# Designing an antibody Fv against 6-pyruvoyl tetrahydrobiopterin synthase

How does an antibody grip a surface where oily side chains lie among charged ones? This site on 6-pyruvoyl tetrahydrobiopterin synthase mixes aromatic rings, leucines and prolines with lysines and acids, spread over helices and loops. A binder has to cover the nonpolar parts without burying charges that have no partner.

Target sequence: MYKLVSFVAVVVTVHGEVDPVTGMVMNLTDLKEYMEEAIMKPLDHKNLDLDVPYFADIVSTTENVAVYIWENLQKFLPVGVLYKVKVYETDNNIVVYKGE

Starting Fv, heavy and light chains: VH: EVQLQESGPSLVKPSQTLSLTCSVTGDSVTFGIWSWIRKFPGNKLEYMGYIAANGKTRYHPSLKSRISITRDTSKNQYYLQLNSVTTEDTATYYCARHNGKYWGQGTSVTVSS VL: DIVLTQSPATLSVTPGDSVSLSCRASQSVGDYLHWYQQKSHESPRLLIKYASESISGIPSRFSGSGSGTDFTLSINSVETEDFGMYFCQQTYTDIDTFGGGTKLEIK

Numbering is sequential along each chain. All structures here are predictions, and the verdicts on binding are computed from them rather than measured. Each design is made from the parent, the best design so far, which changes only when a design is predicted to beat it.

## Aromatic contacts and their neighbours

Light Tyr50 rests against target Lys41, and light Tyr92 against target Pro53. Do leucine in place of Tyr50 and arginine in place of Tyr92 strengthen the hold on the target?

No, predicted binding is far weaker, and the model cannot place the Fv reliably. Flat rings suit a lysine's carbon chain and a proline's face, so lost packing may matter, but the two substitutions cannot be judged separately.

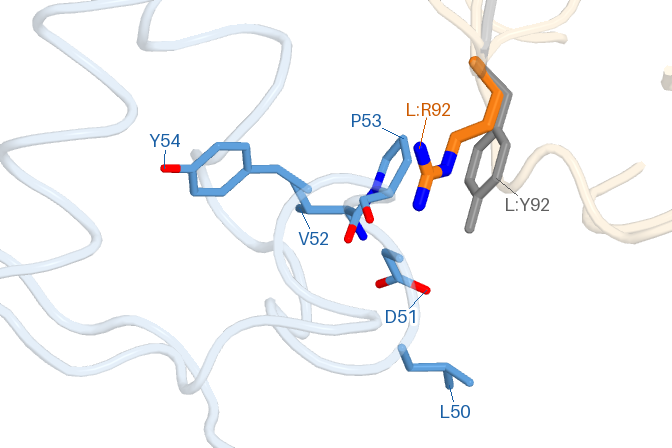
Arginine in place of light Tyr92, overlaid on the parent's pose near target Leu50, Asp51 and Pro53, with the old side chain gray, the new one orange and target residues blue. These views use one predicted model apiece and draw its polar contacts as dashes; the text follows the consensus of the predictions, so the two can differ.

Heavy Ile33 lies against target Lys75 and Phe76. Weaker or stronger: the binder with tryptophan in place of Ile33?

Much weaker, by prediction, with no dependable binding geometry. The indole is probably too large for the space isoleucine fills.

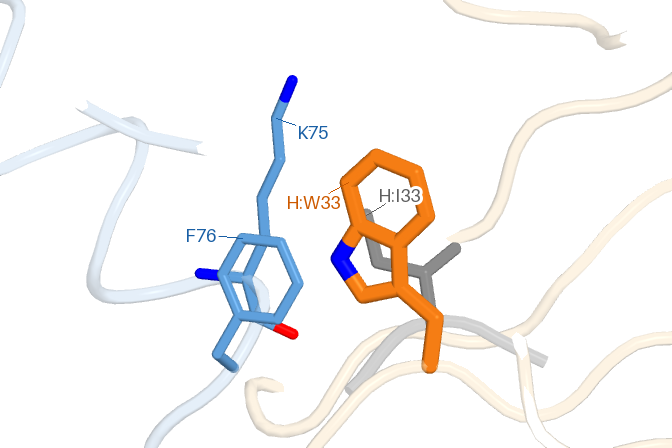
Tryptophan in place of heavy Ile33, with target Lys75 and Phe76.

Heavy Phe31 covers target Met26, Tyr34, Leu77 and Pro78. Heavy Ala53 shares a backbone hydrogen bond with target Lys75 and touches Phe76 and Leu77, while heavy Arg97 forms a salt bridge with target Glu33. How does a design with valine in place of Phe31, phenylalanine in place of Ala53 and histidine in place of Arg97 compare with the parent?

Its predicted affinity falls far short, and its placement is uncertain. Reduced nonpolar cover, crowding at a backbone contact or the loss of a charge pair could each be responsible.

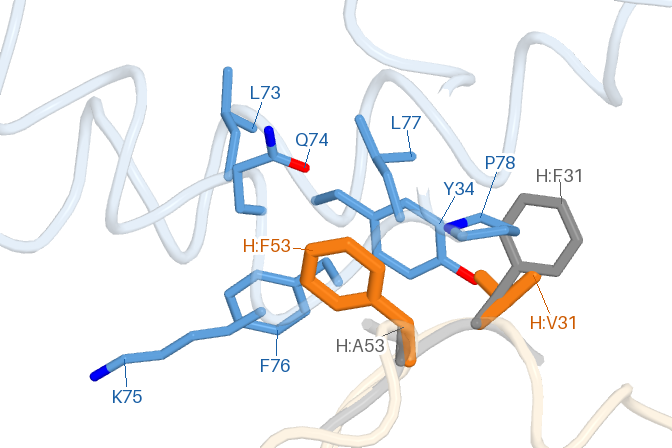
Valine in place of heavy Phe31 and phenylalanine in place of heavy Ala53, overlaid on the parent's pose near target Tyr34 and Lys75 to Pro78.

Heavy Asn99 hydrogen-bonds to target Glu33, and light Tyr92 touches target Pro53. Do arginine in place of Asn99 and glycine in place of Tyr92 tighten binding?

No, predicted binding stays roughly where it was. Arg99 forms a salt bridge with target Glu37, and Gly92 makes no lasting contact. Light Tyr32 now leans on target Lys41 and hydrogen-bonds to its backbone. These gains may offset the missing ring, which appears dispensable in this combination.

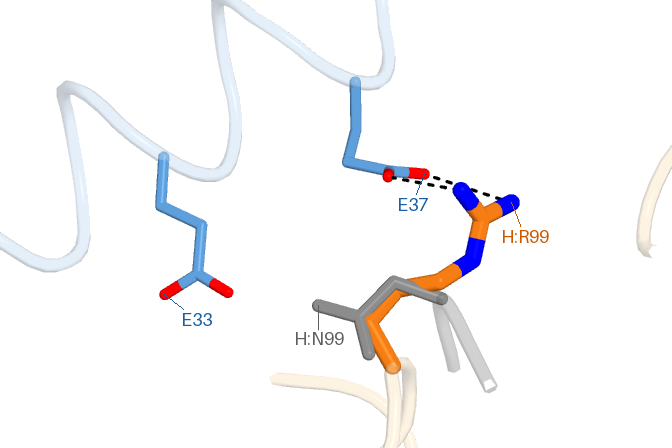
Arginine in place of heavy Asn99, with target Glu33 and Glu37.

## Around target Lys75 and Phe76

Heavy Ala52 touches target Lys75, whose charge pairs with light Asp94. Weaker or stronger: the binder with leucine in place of Ala52 and methionine in place of Asp94?

Far weaker in the prediction, which finds no convincing complex. Leucine may crowd the lysine, and methionine cannot balance its charge. Either change might be enough.

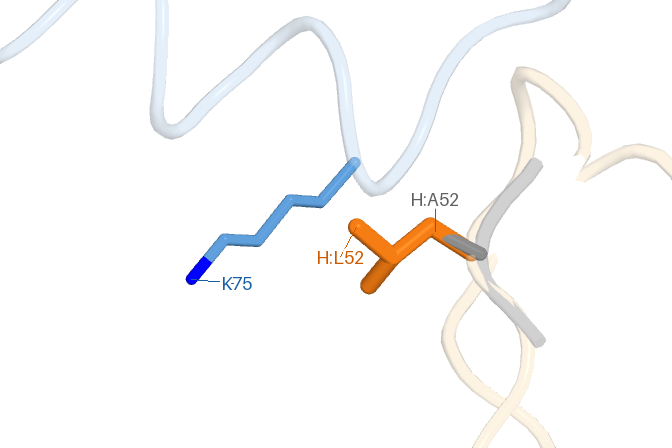
Leucine in place of heavy Ala52, overlaid on the parent's pose beside target Lys75.

Heavy Gly32 makes a backbone-to-backbone hydrogen bond with target Phe76. How does proline in place of Gly32 compare with the parent?

It is predicted to bind far less well, and the Fv finds no settled position. Proline lacks a backbone NH and restricts the chain's shape, so it probably prevents the close approach that glycine allows.

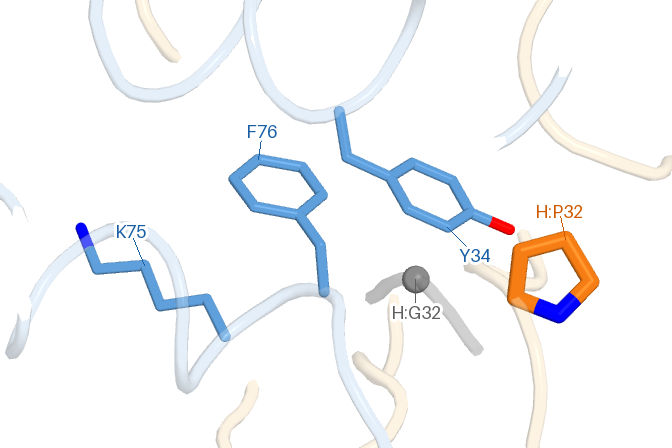
Proline in place of heavy Gly32, with target Tyr34, Lys75 and Phe76.

Heavy Asn54 touches target Gln74 and hydrogen-bonds to its backbone. Does arginine in place of Asn54 strengthen the grip?

No, computed binding is about the same. Arg54 lies along target Gln74 and Val79 without the hydrogen bond. Heavy Phe31 trades target Tyr34 for Val81, and light Asp31 loses its salt bridge to target Lys46. The new packing may make up for the losses.

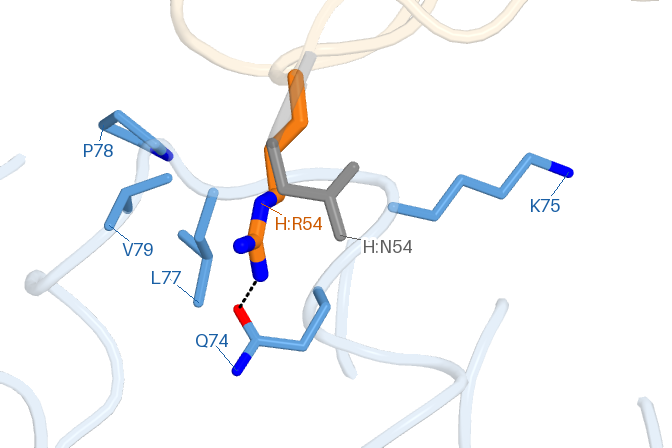
Arginine in place of heavy Asn54, with target Gln74, Pro78 and Val79.

Weaker or stronger: the binder with leucine in place of that same heavy Asn54, the partner of target Gln74?

Much weaker, as modelled, with no trustworthy pose. Losing the hydrogen bond is an incomplete explanation, since arginine loses it too. This position may need a polar tip that can stay hydrated, or may fit leucine's branched shape poorly.

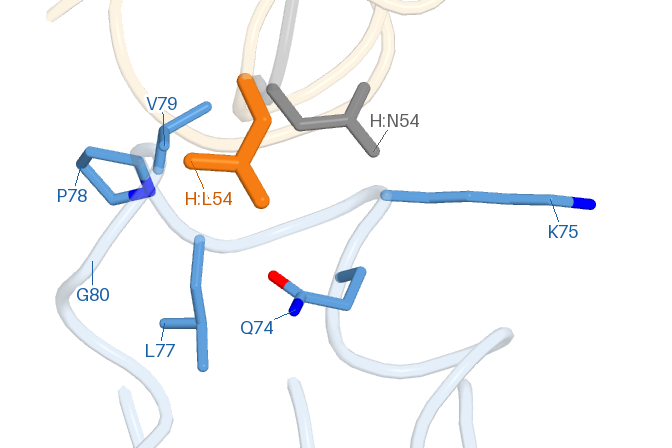
Leucine in place of heavy Asn54, overlaid on the parent's pose near target Gln74, Pro78 and Val79.

How does serine in place of heavy Ala52, which touches target Lys75, compare with the parent?

The two match closely in predicted affinity. Ser52 keeps the lysine contact, though heavy Asn54 no longer packs against target Gln74. Serine is nearly as small as alanine, which probably explains the tolerance.

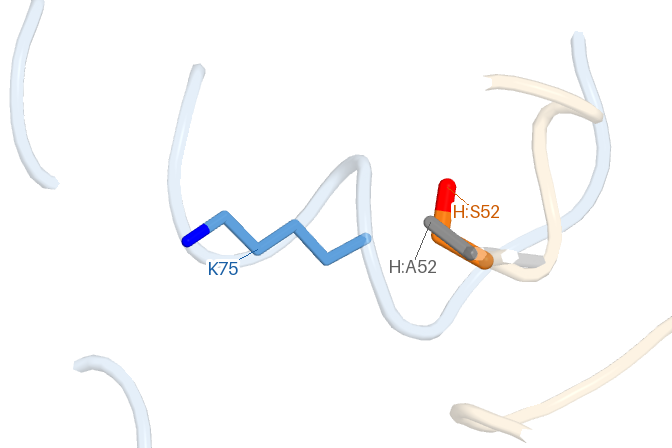
Serine in place of heavy Ala52, with target Lys75.

Heavy Phe31 covers the target's nonpolar patch around Leu77, and heavy Ile33 meets target Lys75 and Phe76. Do proline in place of Phe31 and glutamine in place of Ile33 improve the hold?

No, expected binding drops sharply, and the docking becomes unreliable. Both substitutions remove hydrophobic cover, and proline may also reshape the loop, but their shares of the loss are unknown.

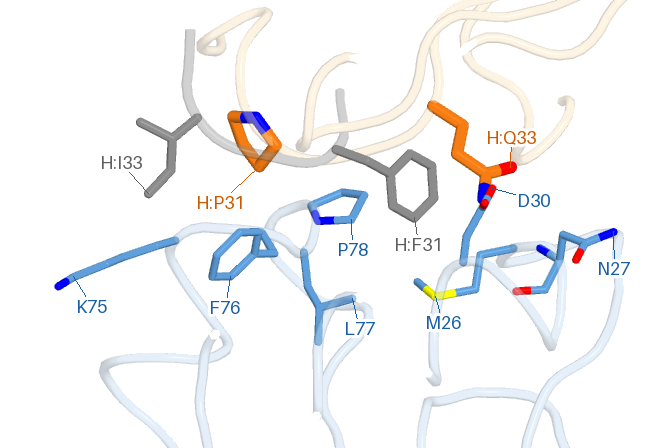
Proline in place of heavy Phe31 and glutamine in place of heavy Ile33, with target Met26 and Lys75 to Pro78.

Heavy Ala53 sits backbone to backbone with target Lys75, and light Asp31 pairs with target Lys46. Weaker or stronger: the binder with valine in place of Ala53 and leucine in place of Asp31?

Far weaker by prediction, without a well-defined complex. Valine may crowd the backbone contact, as phenylalanine might have earlier, though neither is tested alone. Leucine also removes a charge pair.

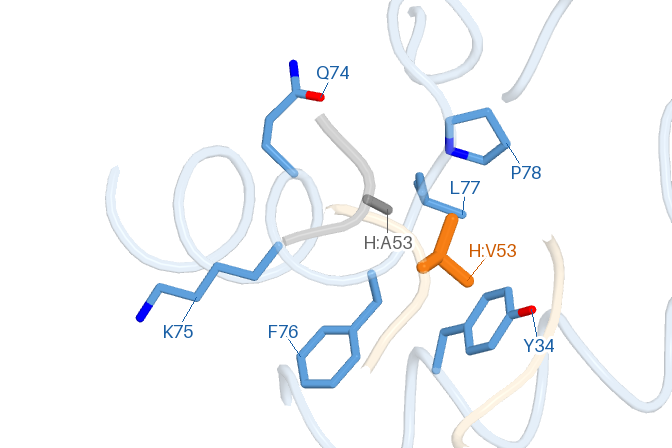
Valine in place of heavy Ala53, with target Lys75, Phe76 and Leu77.

## Light CDR1, heavy CDR3 and nearby positions

How does tryptophan in place of light Asp31, the salt-bridge partner of target Lys46, compare with the parent?

Predicted affinity is much the same. Trp31 lies against Lys46, and an aromatic face on a lysine may substitute for the charge pair. This salt bridge appears replaceable, so its loss alone is unlikely to explain the previous result.

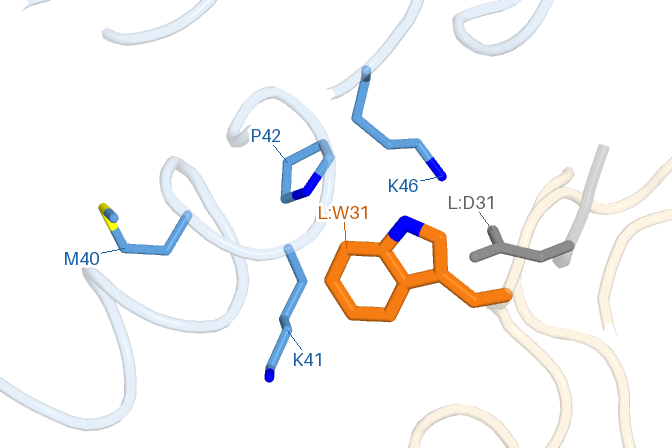
Tryptophan in place of light Asp31, with target Lys41, Pro42 and Lys46.

Heavy His98 touches target Tyr34 and Phe76, while light Gly30 has no consistent partner. Do tryptophan in place of His98 and valine in place of Gly30 strengthen binding?

Yes, predicted binding is stronger, and this design becomes the parent. Trp98 keeps both aromatic neighbours and extends to target Glu33 and Glu37. Val30 reaches target Lys46 and Asp51. Both seem to fill unused space, and either or both could supply the gain.

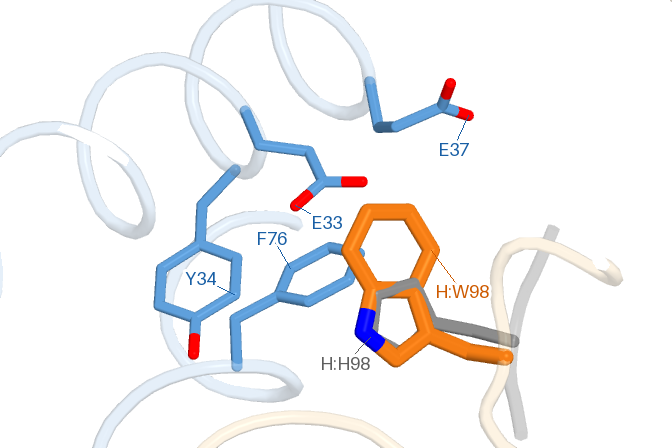
Tryptophan in place of heavy His98, with target Glu33, Tyr34, Glu37 and Phe76.

In this parent, heavy Ile33 meets target Lys75 and Phe76, heavy Tyr50 grazes target Lys75, and light Tyr32 rests on target Pro42. Weaker or stronger: the binder with valine in place of Ile33, lysine in place of Tyr50 and phenylalanine in place of Tyr32?

Much weaker in the model, which cannot settle on a pose. Lys50 might repel the target lysine, valine might leave a gap, and phenylalanine lacks tyrosine's hydroxyl. The cause cannot be singled out.

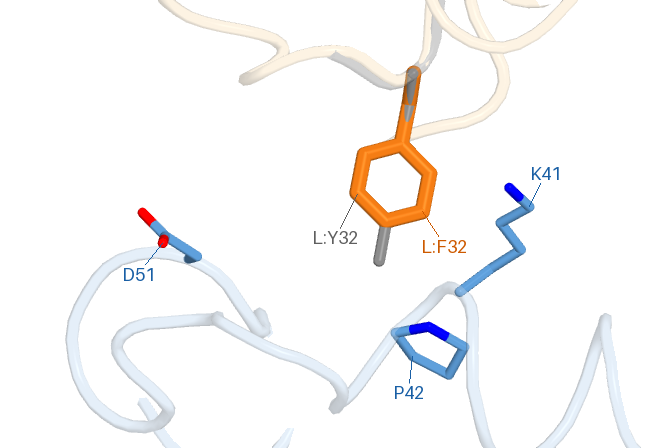
Phenylalanine in place of light Tyr32, overlaid on the parent's pose near target Lys41, Pro42 and Asp51.

How does tyrosine in place of heavy Asn99, which hydrogen-bonds to target Glu33, compare with the parent?

It falls short in predicted affinity. Tyr99 packs against target Glu37, but heavy Arg97 loses its salt bridge to Glu33, and heavy Trp98 leaves target Glu33 and Tyr34. The rigid ring may push the loop out of position.

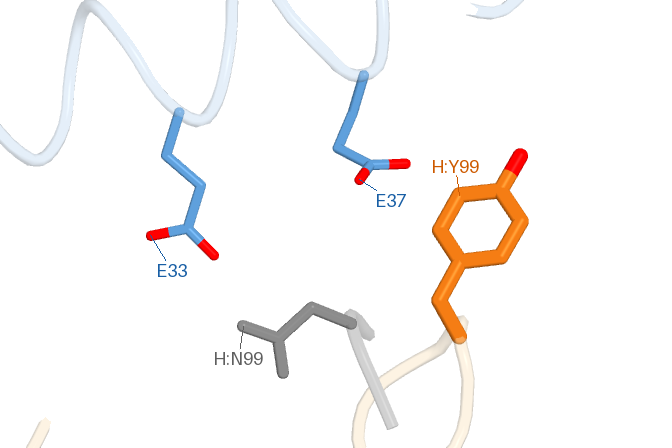
Tyrosine in place of heavy Asn99, with target Glu33 and Glu37.

## Positions among the target's charges

Heavy Ala52 touches target Lys75, heavy Lys56 has no regular contact, and heavy Asn99 bonds to target Glu33. Do serine in place of Ala52, asparagine in place of Lys56 and aspartate in place of Asn99 strengthen the hold?

Yes, computed binding improves, and all three pass into the new parent. Ser52 still touches Lys75, Asn56 stays clear of the target, and Asp99 sits near the like-charged Glu33. These contacts do not explain the gain. Serine alone made little difference in an earlier parent, which hints at the other substitutions or the combination.

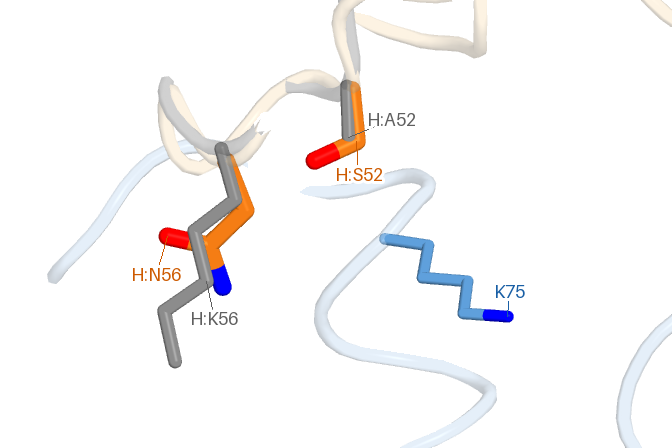
Serine in place of heavy Ala52 and asparagine in place of heavy Lys56, with target Lys75.

Light Tyr32 now only brushes target Lys41, Pro42 and Lys46. Weaker or stronger: the binder with arginine in place of Tyr32?

Stronger, by prediction, so this design becomes the parent. Arg32 just skims Lys41 and Pro42, while heavy Thr30 loses contact with target Pro78 and heavy Trp98 with target Glu33. The gain belongs to this substitution, but the contacts offer no clear reason for it.

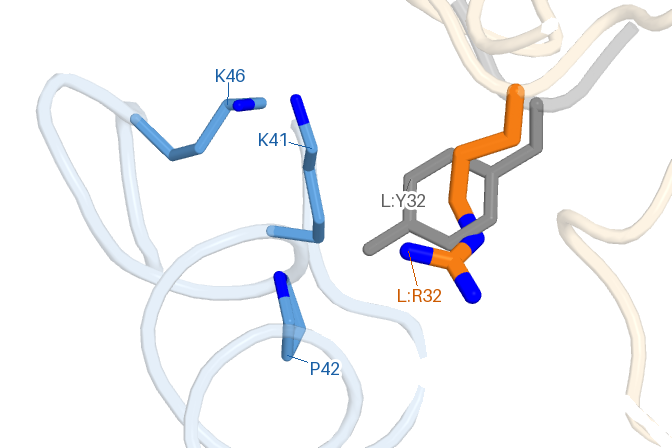
Arginine in place of light Tyr32, with target Lys41, Pro42 and Lys46.

Heavy Gly32 bonds to the backbone of target Phe76, and light Asp31 and Asp94 pair with target Lys46 and Lys75, respectively. How does a design with asparagine in place of Gly32, leucine in place of Asp31 and arginine in place of Asp94 compare with the parent?

Its predicted affinity is far lower, and no credible arrangement emerges. Arg94 would set a positive charge beside Lys75, and Asn32 may crowd the backbone contact. Neither effect can be separated from that of Leu31.

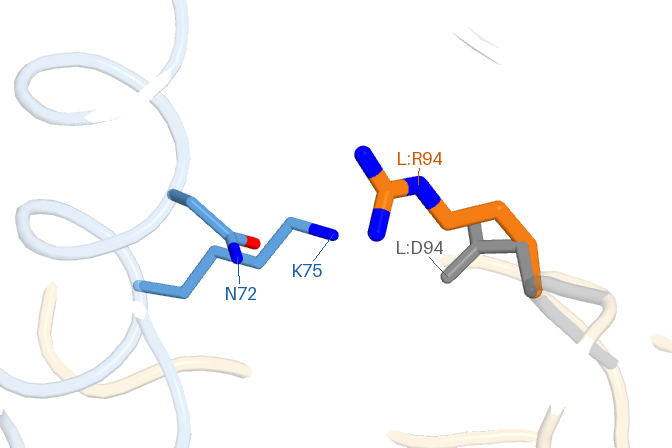
Arginine in place of light Asp94, overlaid on the parent's pose near target Asn72 and Lys75.

## What this target asks of a binder

The best design overall carries heavy Ser52, Asn56, Trp98 and Asp99 with light Val30 and Arg32. It is predicted to bind far better than the starting Fv, with a confidently modelled interface.

Its sequence: VH: EVQLQESGPSLVKPSQTLSLTCSVTGDSVTFGIWSWIRKFPGNKLEYMGYISANGNTRYHPSLKSRISITRDTSKNQYYLQLNSVTTEDTATYYCARWDGKYWGQGTSVTVSS VL: DIVLTQSPATLSVTPGDSVSLSCRASQSVVDRLHWYQQKSHESPRLLIKYASESISGIPSRFSGSGSGTDFTLSINSVETEDFGMYFCQQTYTDIDTFGGGTKLEIK

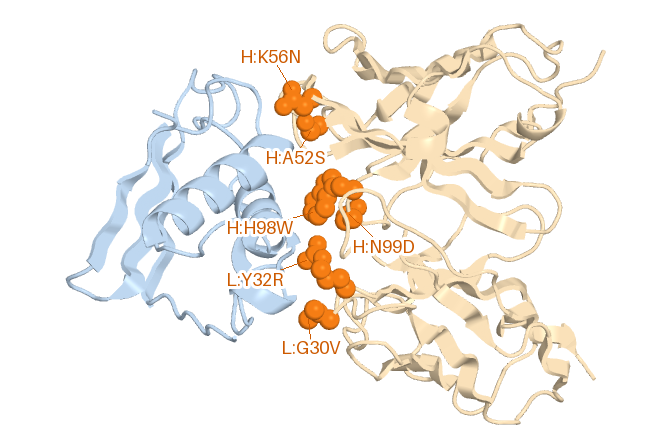
The whole final complex, with the target pale blue, the binder pale orange and side chains that differ from the start as orange spheres.

The predictions favor a close fit around target Lys75 to Pro78. Heavy Phe31 gives aromatic cover, Ile33 supplies medium-sized hydrophobic packing, and Gly32 and Ala53 leave room for backbone hydrogen bonds. Heavy position 52 accepts alanine or serine, and position 54 accepts the polar asparagine or arginine.

Beside this core, the favored design sets a large ring, heavy Trp98, against target Tyr34, Glu37 and Phe76, and a compact hydrophobe, light Val30, against target Lys46 and Asp51. Light Asp94, Glu53 and Asp31 pair with target Lys75, Lys41 and Lys46, respectively, though tryptophan can stand in at position 31. Light Lys49 pairs with target Glu37. Light Tyr50 packs against and hydrogen-bonds to that glutamate, and light Tyr92 does the same around target Asp51. Light Arg32 is also favored, for reasons the contacts leave open.

The predictions argue against proline at heavy 32, tryptophan at heavy 33, leucine at heavy 54 and tyrosine at heavy 99. With less certainty, because the substitutions come in groups, they also disfavor shrinking heavy Phe31, adding bulk at heavy 52 or 53, and removing the acid at light 94.